# Shaping a Minibinder to a DUF4926 Protein

An aspartate sits among the largely hydrophobic strands of our target, a bacterial DUF4926 domain-containing protein. What should a binder offer a surface that mixes charge and grease in this way?

Here is the target: MKPELYQEIVLKEDWEEFNLHRGDIATLIDFVPSPTGGEDGAILEVFNVRGEAIALVTVPVSSIESLGVKQQPAGDKSPAS

And here is our starting design, an 86-residue minibinder: SNLSKRELTIIFIKAALNILRKKAHLIGDKQFEQMIKIIEDTVRRAYKRLEEEDEDEEEIRKYFKEELEEIDKKFNKIIEEYKKQQ

This is the structural model for those sequences.
């Protein structure tokens, strides 16, 4: 399943330099090519616990996956997304 | 029309990334990462400004137009410095 732009995604791994962790939710804004022909980057909008956008970060496309329909248990509505 | 602050910011992000894409063939990995960092830093400042200021859509559009012009200048400087070292 390829993530669609402007949809929520889930991080598959930690990104310590961005204070992001596996399972964190962000919004996919765009893709950028690698300048050396490597893996594309995903441009992510990151939210705080109040649901406010606070940063833009770039991670490899392989490190994200689509947040599928009904992926949120009833008590797991994070304001960060 | 009536775009939200978030929608205006996304339009700006997309425009900045398009400038980067158009220039990507002129630079190496280090410069590409530097340009991405500039966009990220600019967006962080934009998020903060839009939280702190009660600006209407026209004022926000003007702010982002000026930021895009500044990004283009910074990118061209990076390209010029890269060319000197080739």
């Amino acid at each position: 399943m390829k993530p669609e732009l402007y949809q929520e995604i889930v991080l598959k791994e930690d990104w310590e330099e961005f204070n992001l962790h596996r399972g964190d939710i962000a919004t996919l804004i765009d893709f950028v090519p690698s300048p050396t022909g490597g893996e594309d980057g995903a441009i992510l909008e990151v939210f705080n616990v109040r649901g406010e956008a606070i940063a833009l970060v770039t991670v490899p496309v392989s490190s994200i996956e689509s947040l599928g329909v009904k992926q949120q248990p009833a008590g797991d509505k994070s304001p960060a997304s | 029309s009536n775009l939200s602050k978030r929608e205006l910011t996304i339009i700006f992000i997309k425009a900045a990334l398009n400038i980067l894409r158009k220039k990507a063939h002129l630079i190496g990995d280090k410069q590409f990462e530097q340009m991405i960092k500039i966009i990220e830093d600019t967006v962080r400042r934009a998020y903060k400004r839009l939280e702190e200021e009660d600006e209407d859509e026209e004022e926000i559009r003007k702010y982002f137009k000026e930021e895009l012009e500044e990004i283009d200048k910074k990118f061209n400087k990076i390209i010029e410095e890269y060319k000197k070292q080739q």

Every structure here is computed, and each mutation's effect is inferred from a predicted interface rather than measured. The binder meets the target with two helices. Each step mutates the incumbent, meaning the best design so far, and only a variant that ranks higher replaces it.

## 1. R6->E

Binder R6, on the first helix, lies against target E45 and forms a salt bridge with it. Is R6->E an improvement or a regression in predicted binding?

A regression, so we keep the starting design. The glutamate finds no lasting contact, probably because an attraction to E45 has become a repulsion. Binder Y47 now touches E45, but that does not make up the loss.

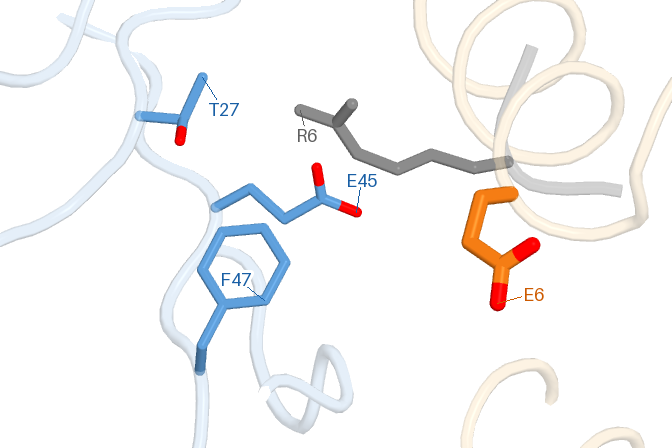
R6->E is shown with the old side chain in gray, the new one in orange, and target T27, E45 and F47 in blue. The close-ups each come from a single predicted structure, whose polar contacts are dashed; the text follows the consensus of the predictions, so the two can differ.

## 2. K14->I

Further along that helix, K14 rests against target Y6 and D30, hydrogen-bonds to Y6 and the I29 backbone, and makes a salt bridge with D30, our opening aspartate. Would K14->I help or hurt the modelled interaction?

It hurts badly. The binder adopts a different pose, with the isoleucine against target E45. Isoleucine's side chain offers neither charge nor hydrogen bonds, so an anchor has likely been lost.

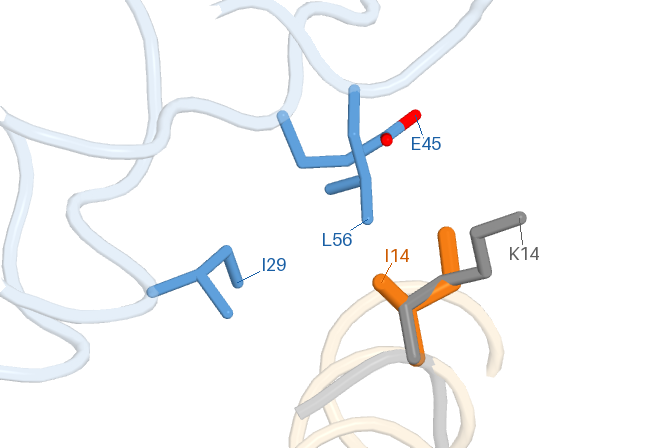
K14->I appears near target I29, E45 and L56, with the old binder laid onto the new pose.

## 3. D29->E

On the second helix, binder D29 leans on P35 in a target loop. Does the D29->E variant retain less predicted affinity than the incumbent?

No, it holds more, and it becomes the incumbent. The glutamate keeps the charge and the P35 contact while also touching target T36, which may account for the gain.

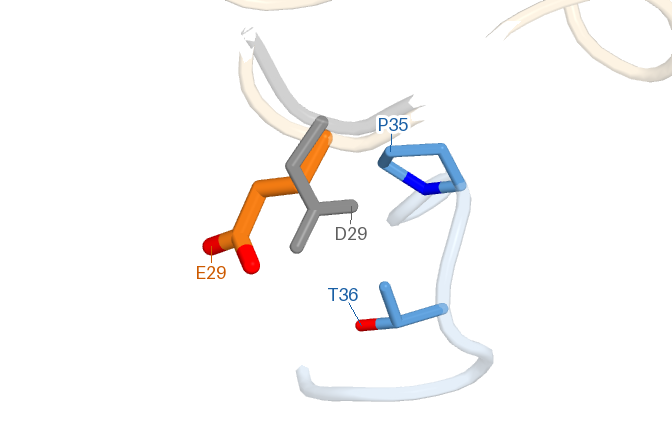
D29->E is seen beside target P35 and T36.

## 4. Y47->W and E51->H

Later in the second helix, Y47 covers target A53, I54 and A55, while binder E51 sits near the like charge of target E52. Do Y47->W and E51->H together improve predicted binding or set it back?

They set it far back, and the binder can no longer be placed with confidence. Tryptophan may be too bulky here, but we cannot assign blame between simultaneous mutations.

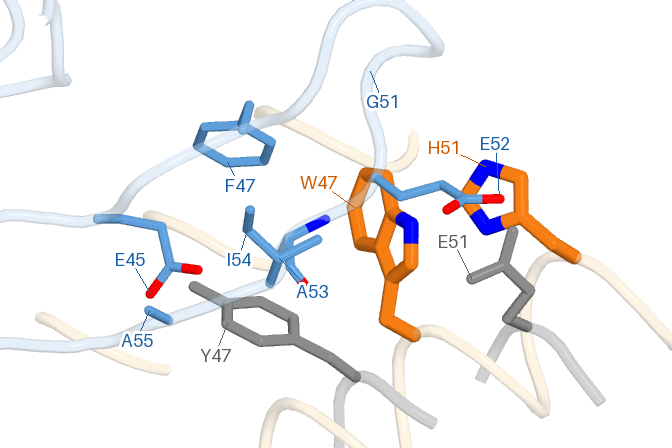
Y47->W and E51->H face target E45, F47 and the stretch from G51 to A55.

## 5. L17->Q

Binder L17, on the first helix, nestles against target D30 and I43. Should we expect L17->Q to help or hurt?

The prediction is that it hurts greatly, and no reliable pose emerges. Glutamine is close to leucine in size, so the likely trouble is burying a polar amide beside hydrophobic I43.

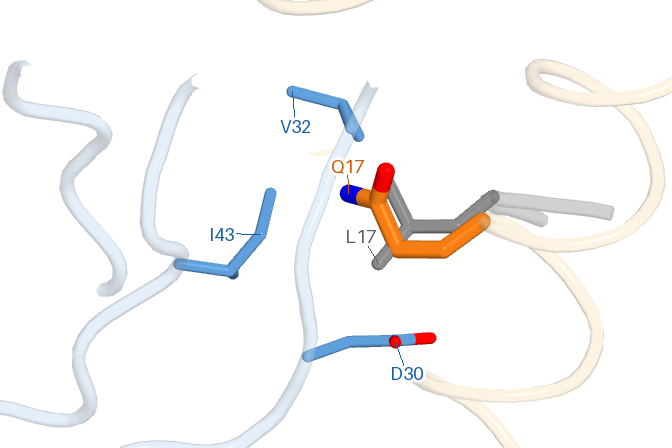
L17->Q is drawn with target D30, V32 and I43.

## 6. R21->K

A helical turn onward, binder R21 forms a salt bridge with target D30 and a hydrogen bond to the F31 backbone. Does R21->K give up any computed affinity?

No, it retains about the same, and the incumbent stays. Lysine reproduces both interactions and touches target V32, while binder Y47 gains a hydrogen bond to target E45. Either flexible, positive side chain seems to serve.

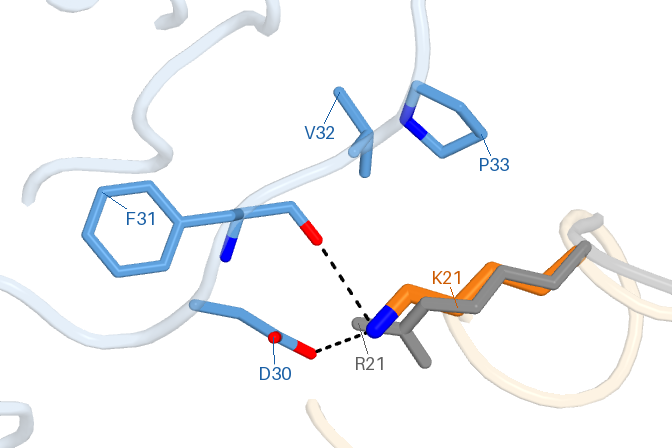
R21->K sits alongside target D30, F31, V32 and P33.

## 7. Y47->N

Return to binder Y47, whose ring spans target A53, I54 and A55. For predicted binding, is Y47->N an improvement or a regression?

A large regression, with the binder's placement left uncertain. Small, polar asparagine presumably cannot cover this hydrophobic patch. Step 4 hints that a larger ring may not suit it either, though that variant carries a second mutation.

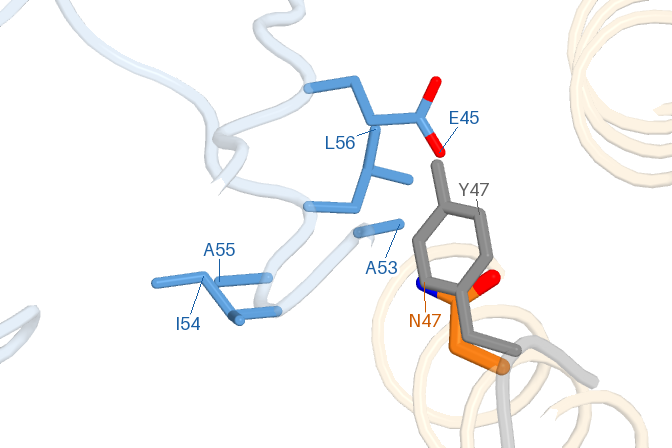
Y47->N is shown with target E45 and A53 through L56.

## 8. L17->I

Consider again the binder leucine that meets target D30 and I43. Would L17->I, which substitutes its isomer, help or hurt in the model?

It hurts, though less than glutamine does. Isoleucine keeps I43 but trades D30 for target V32, and binder Y47 hydrogen-bonds to target E45. Together, the two substitutions suggest that hydrophobicity matters most here, and that where the side chain branches also counts.

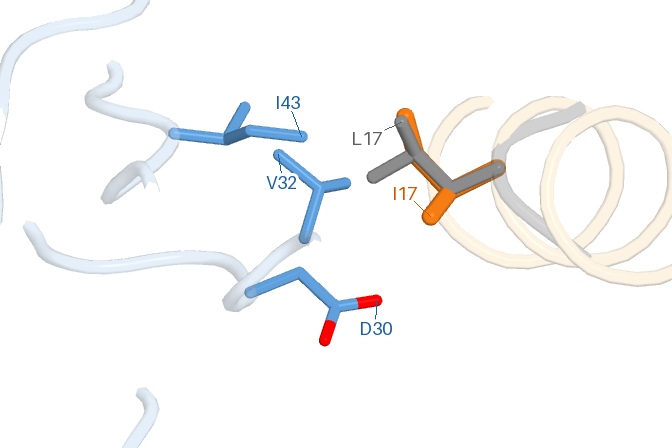
L17->I lies next to target D30, V32 and I43.

## 9. F32->K

Binder F32, on the second helix, sets its ring against target V32 and P35. Does the F32->K variant retain less predicted affinity?

Yes, far less, and the model settles on no trustworthy arrangement. Valine and proline offer nonpolar surfaces, which probably reward a ring and give a charged amine nothing to pair with.

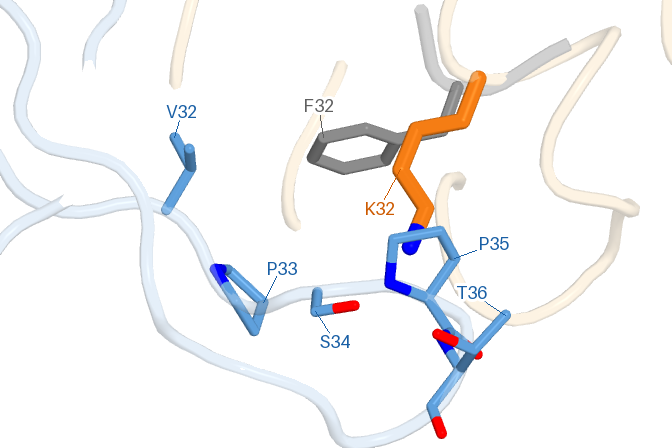
F32->K appears by target V32 through T36, with the variant laid onto the earlier design's pose.

## 10. K14->E and E40->D

Binder K14 still engages target Y6, I29 and D30, while E40, on the second helix, hydrogen-bonds to the side chain and backbone of target T58. Are K14->E and E40->D an advance or a regression in modelled binding?

A severe regression, without a dependable pose. Putting an acid beside D30 is a plausible cause, and the shorter aspartate may also fall short of T58. This pair cannot separate the two effects.

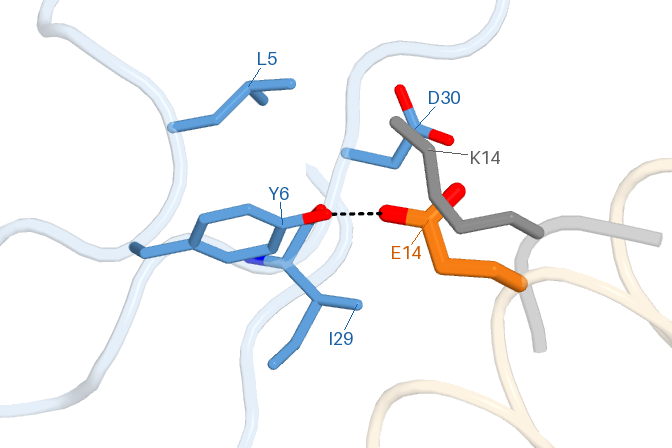
K14->E is pictured among target L5, Y6, I29 and D30.

## 11. G28->D

G28, in a binder loop, only grazes target P35. Would G28->D help or hurt the predicted interaction?

It hurts. The aspartate likewise just brushes P35, so the contacts do not explain the result. Perhaps the loop needs a backbone shape that glycine adopts more easily.

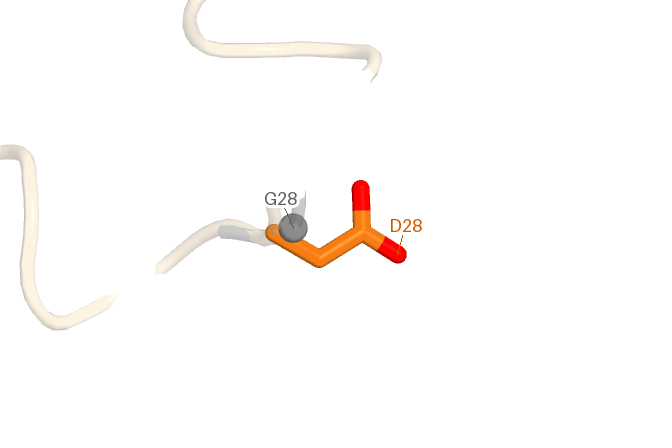
G28->D is shown with no target residue close enough to draw.

## 12. E51->R

Binder E51 still holds its negative charge near target E52. Does E51->R leave us with less predicted affinity than the incumbent has?

No, with more, and we carry it forward alongside E29. The arginine lies against E52 and hydrogen-bonds to the target A53 backbone. Relief of repulsion and the new contacts probably both contribute.

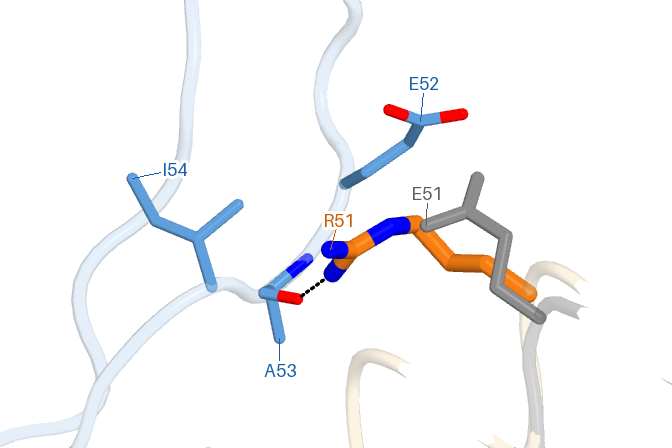
E51->R is drawn beside target E52, A53 and I54.

## 13. L50->G

Next door, binder L50 has no consistent contact with the target. Is L50->G an improvement or a regression in computed binding?

Neither; it performs on par, so leucine stays. Glycine makes no lasting contact either, which likely explains the tie. Remember, though, that glycine generally destabilizes helices, a cost this comparison may not capture.

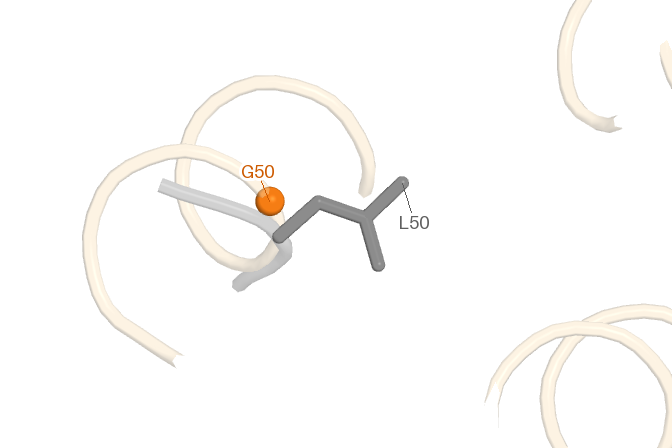
L50->G appears without target residues, as none lies near enough.

## 14. R6->K and E29->D

Binder R6 pairs with target E45, and binder E29 touches target P35 and T36. Would R6->K and E29->D, which both preserve charge, help or hurt the modelled interaction?

They hurt. The lysine scarcely reaches E45 and the aspartate keeps only T36, although binder Y47 now rests on E45 and hydrogen-bonds to it. The lost salt bridge echoes step 1, but undoing step 3 may also matter.

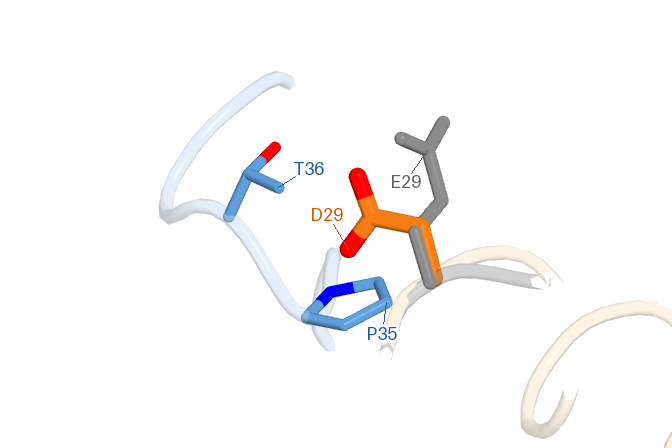
E29->D is seen near target P35 and T36.

## 15. I13->L

On the first helix, binder I13 presses against target L56. Does the I13->L variant retain less predicted affinity?

Yes, far less. Yet leucine keeps L56 and adds target I29, while binder K14, E40 and Y47 gain contacts with target Y6, L56 and E45, respectively. These contacts do not account for the drop, which warns us that touching more need not mean fitting better.

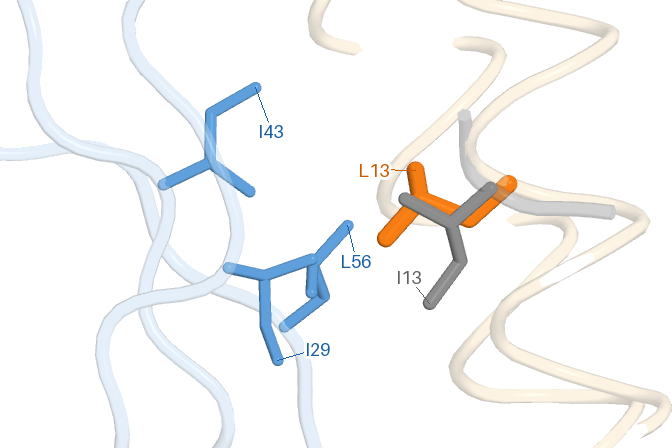
I13->L faces target I29, I43 and L56.

## 16. R21->Y

Back at binder R21, we have the salt bridge to target D30 and the hydrogen bond to the F31 backbone. Does R21->Y improve or worsen predicted binding?

It worsens it sharply. Tyrosine hydrogen-bonds to both partners and meets target V32 and P33, but the salt bridge is gone. At target E45, binder R6 loses its packing and Y47 gains a hydrogen bond. Since lysine is tolerated at position 21, the missing charge is a likely cause, perhaps along with the ring's bulk.

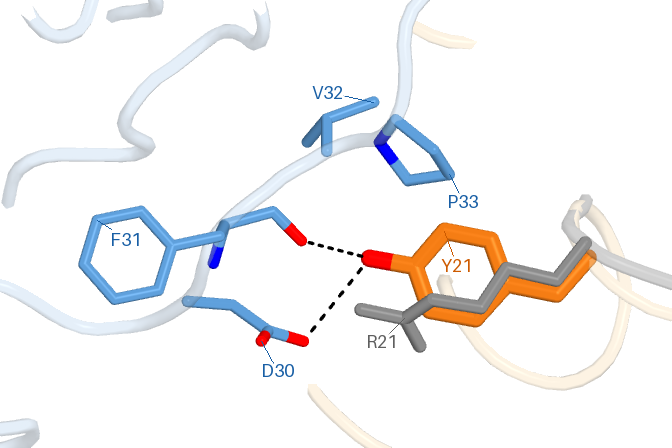
R21->Y is pictured along target D30 through P33.

## 17. A24->L and E29->D

Binder A24, on the first helix, makes no stable contact with the target, while E29 rests on target P35 and T36. Would A24->L with E29->D help or hurt the predicted interaction?

They help, and both enter the incumbent. Leucine settles against target P33 and P35, and the aspartate touches T36 and hydrogen-bonds to it. Target V32 gains contact with binder L17 and loses it with I36. Covering the prolines plausibly drives the gain, but A24->L is never tested alone, so the credit belongs to the pair.

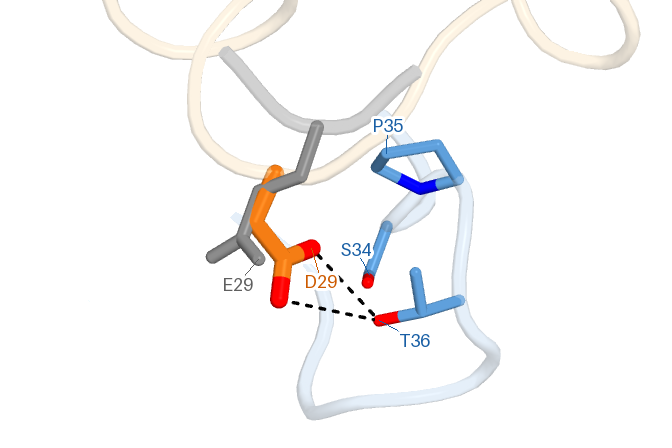
E29->D is shown beside target S34, P35 and T36.

## What does this target want?

The best design overall comes from step 17: SNLSKRELTIIFIKAALNILRKKLHLIGDKQFEQMIKIIEDTVRRAYKRLREEDEDEEEIRKYFKEELEEIDKKFNKIIEEYKKQQ

It differs from the start by A24->L and E51->R, since position 29 has returned to aspartate. Its predicted binding is far better, and its interface is modelled with confidence.

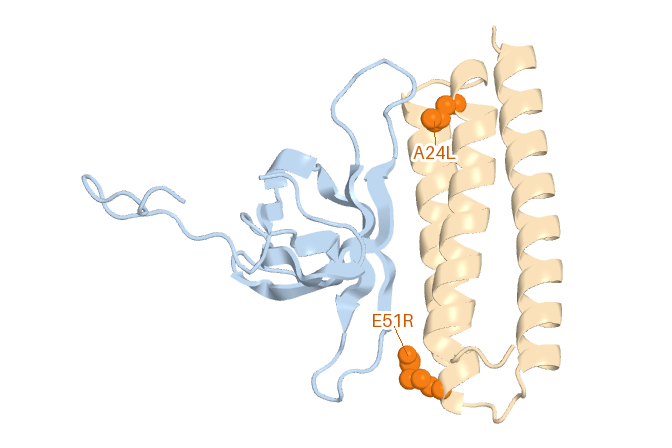
The final complex shows the target in pale blue and the binder in pale orange, with side chains that differ from the start as orange spheres.

The predictions favor positive charges opposite the target's acids: binder R6 at E45, K14 and either arginine or lysine at position 21 around D30, and R51 near E52. Positions 14, 21 and 51 also donate hydrogen bonds to the target backbone.

Among these, they favor closely fitted hydrophobic side chains: binder I13 on target L56, L17 on I43, F32 on V32 and P35, and Y47 across A53 to A55. Leucine at 24 appears to suit the target's prolines, at least when binder D29 meets T36. The best design also keeps binder I10 on target I29 and E40 on T58, though no step isolates either.

The predictions discourage acids facing acids, uncharged replacements at 14 or 21, polar side chains on the hydrophobic patches, and aspartate in place of the binder's loop glycine at 28. Even exchanging leucine and isoleucine at 13 or 17 lowers predicted binding, so shape deserves as much attention as chemical class.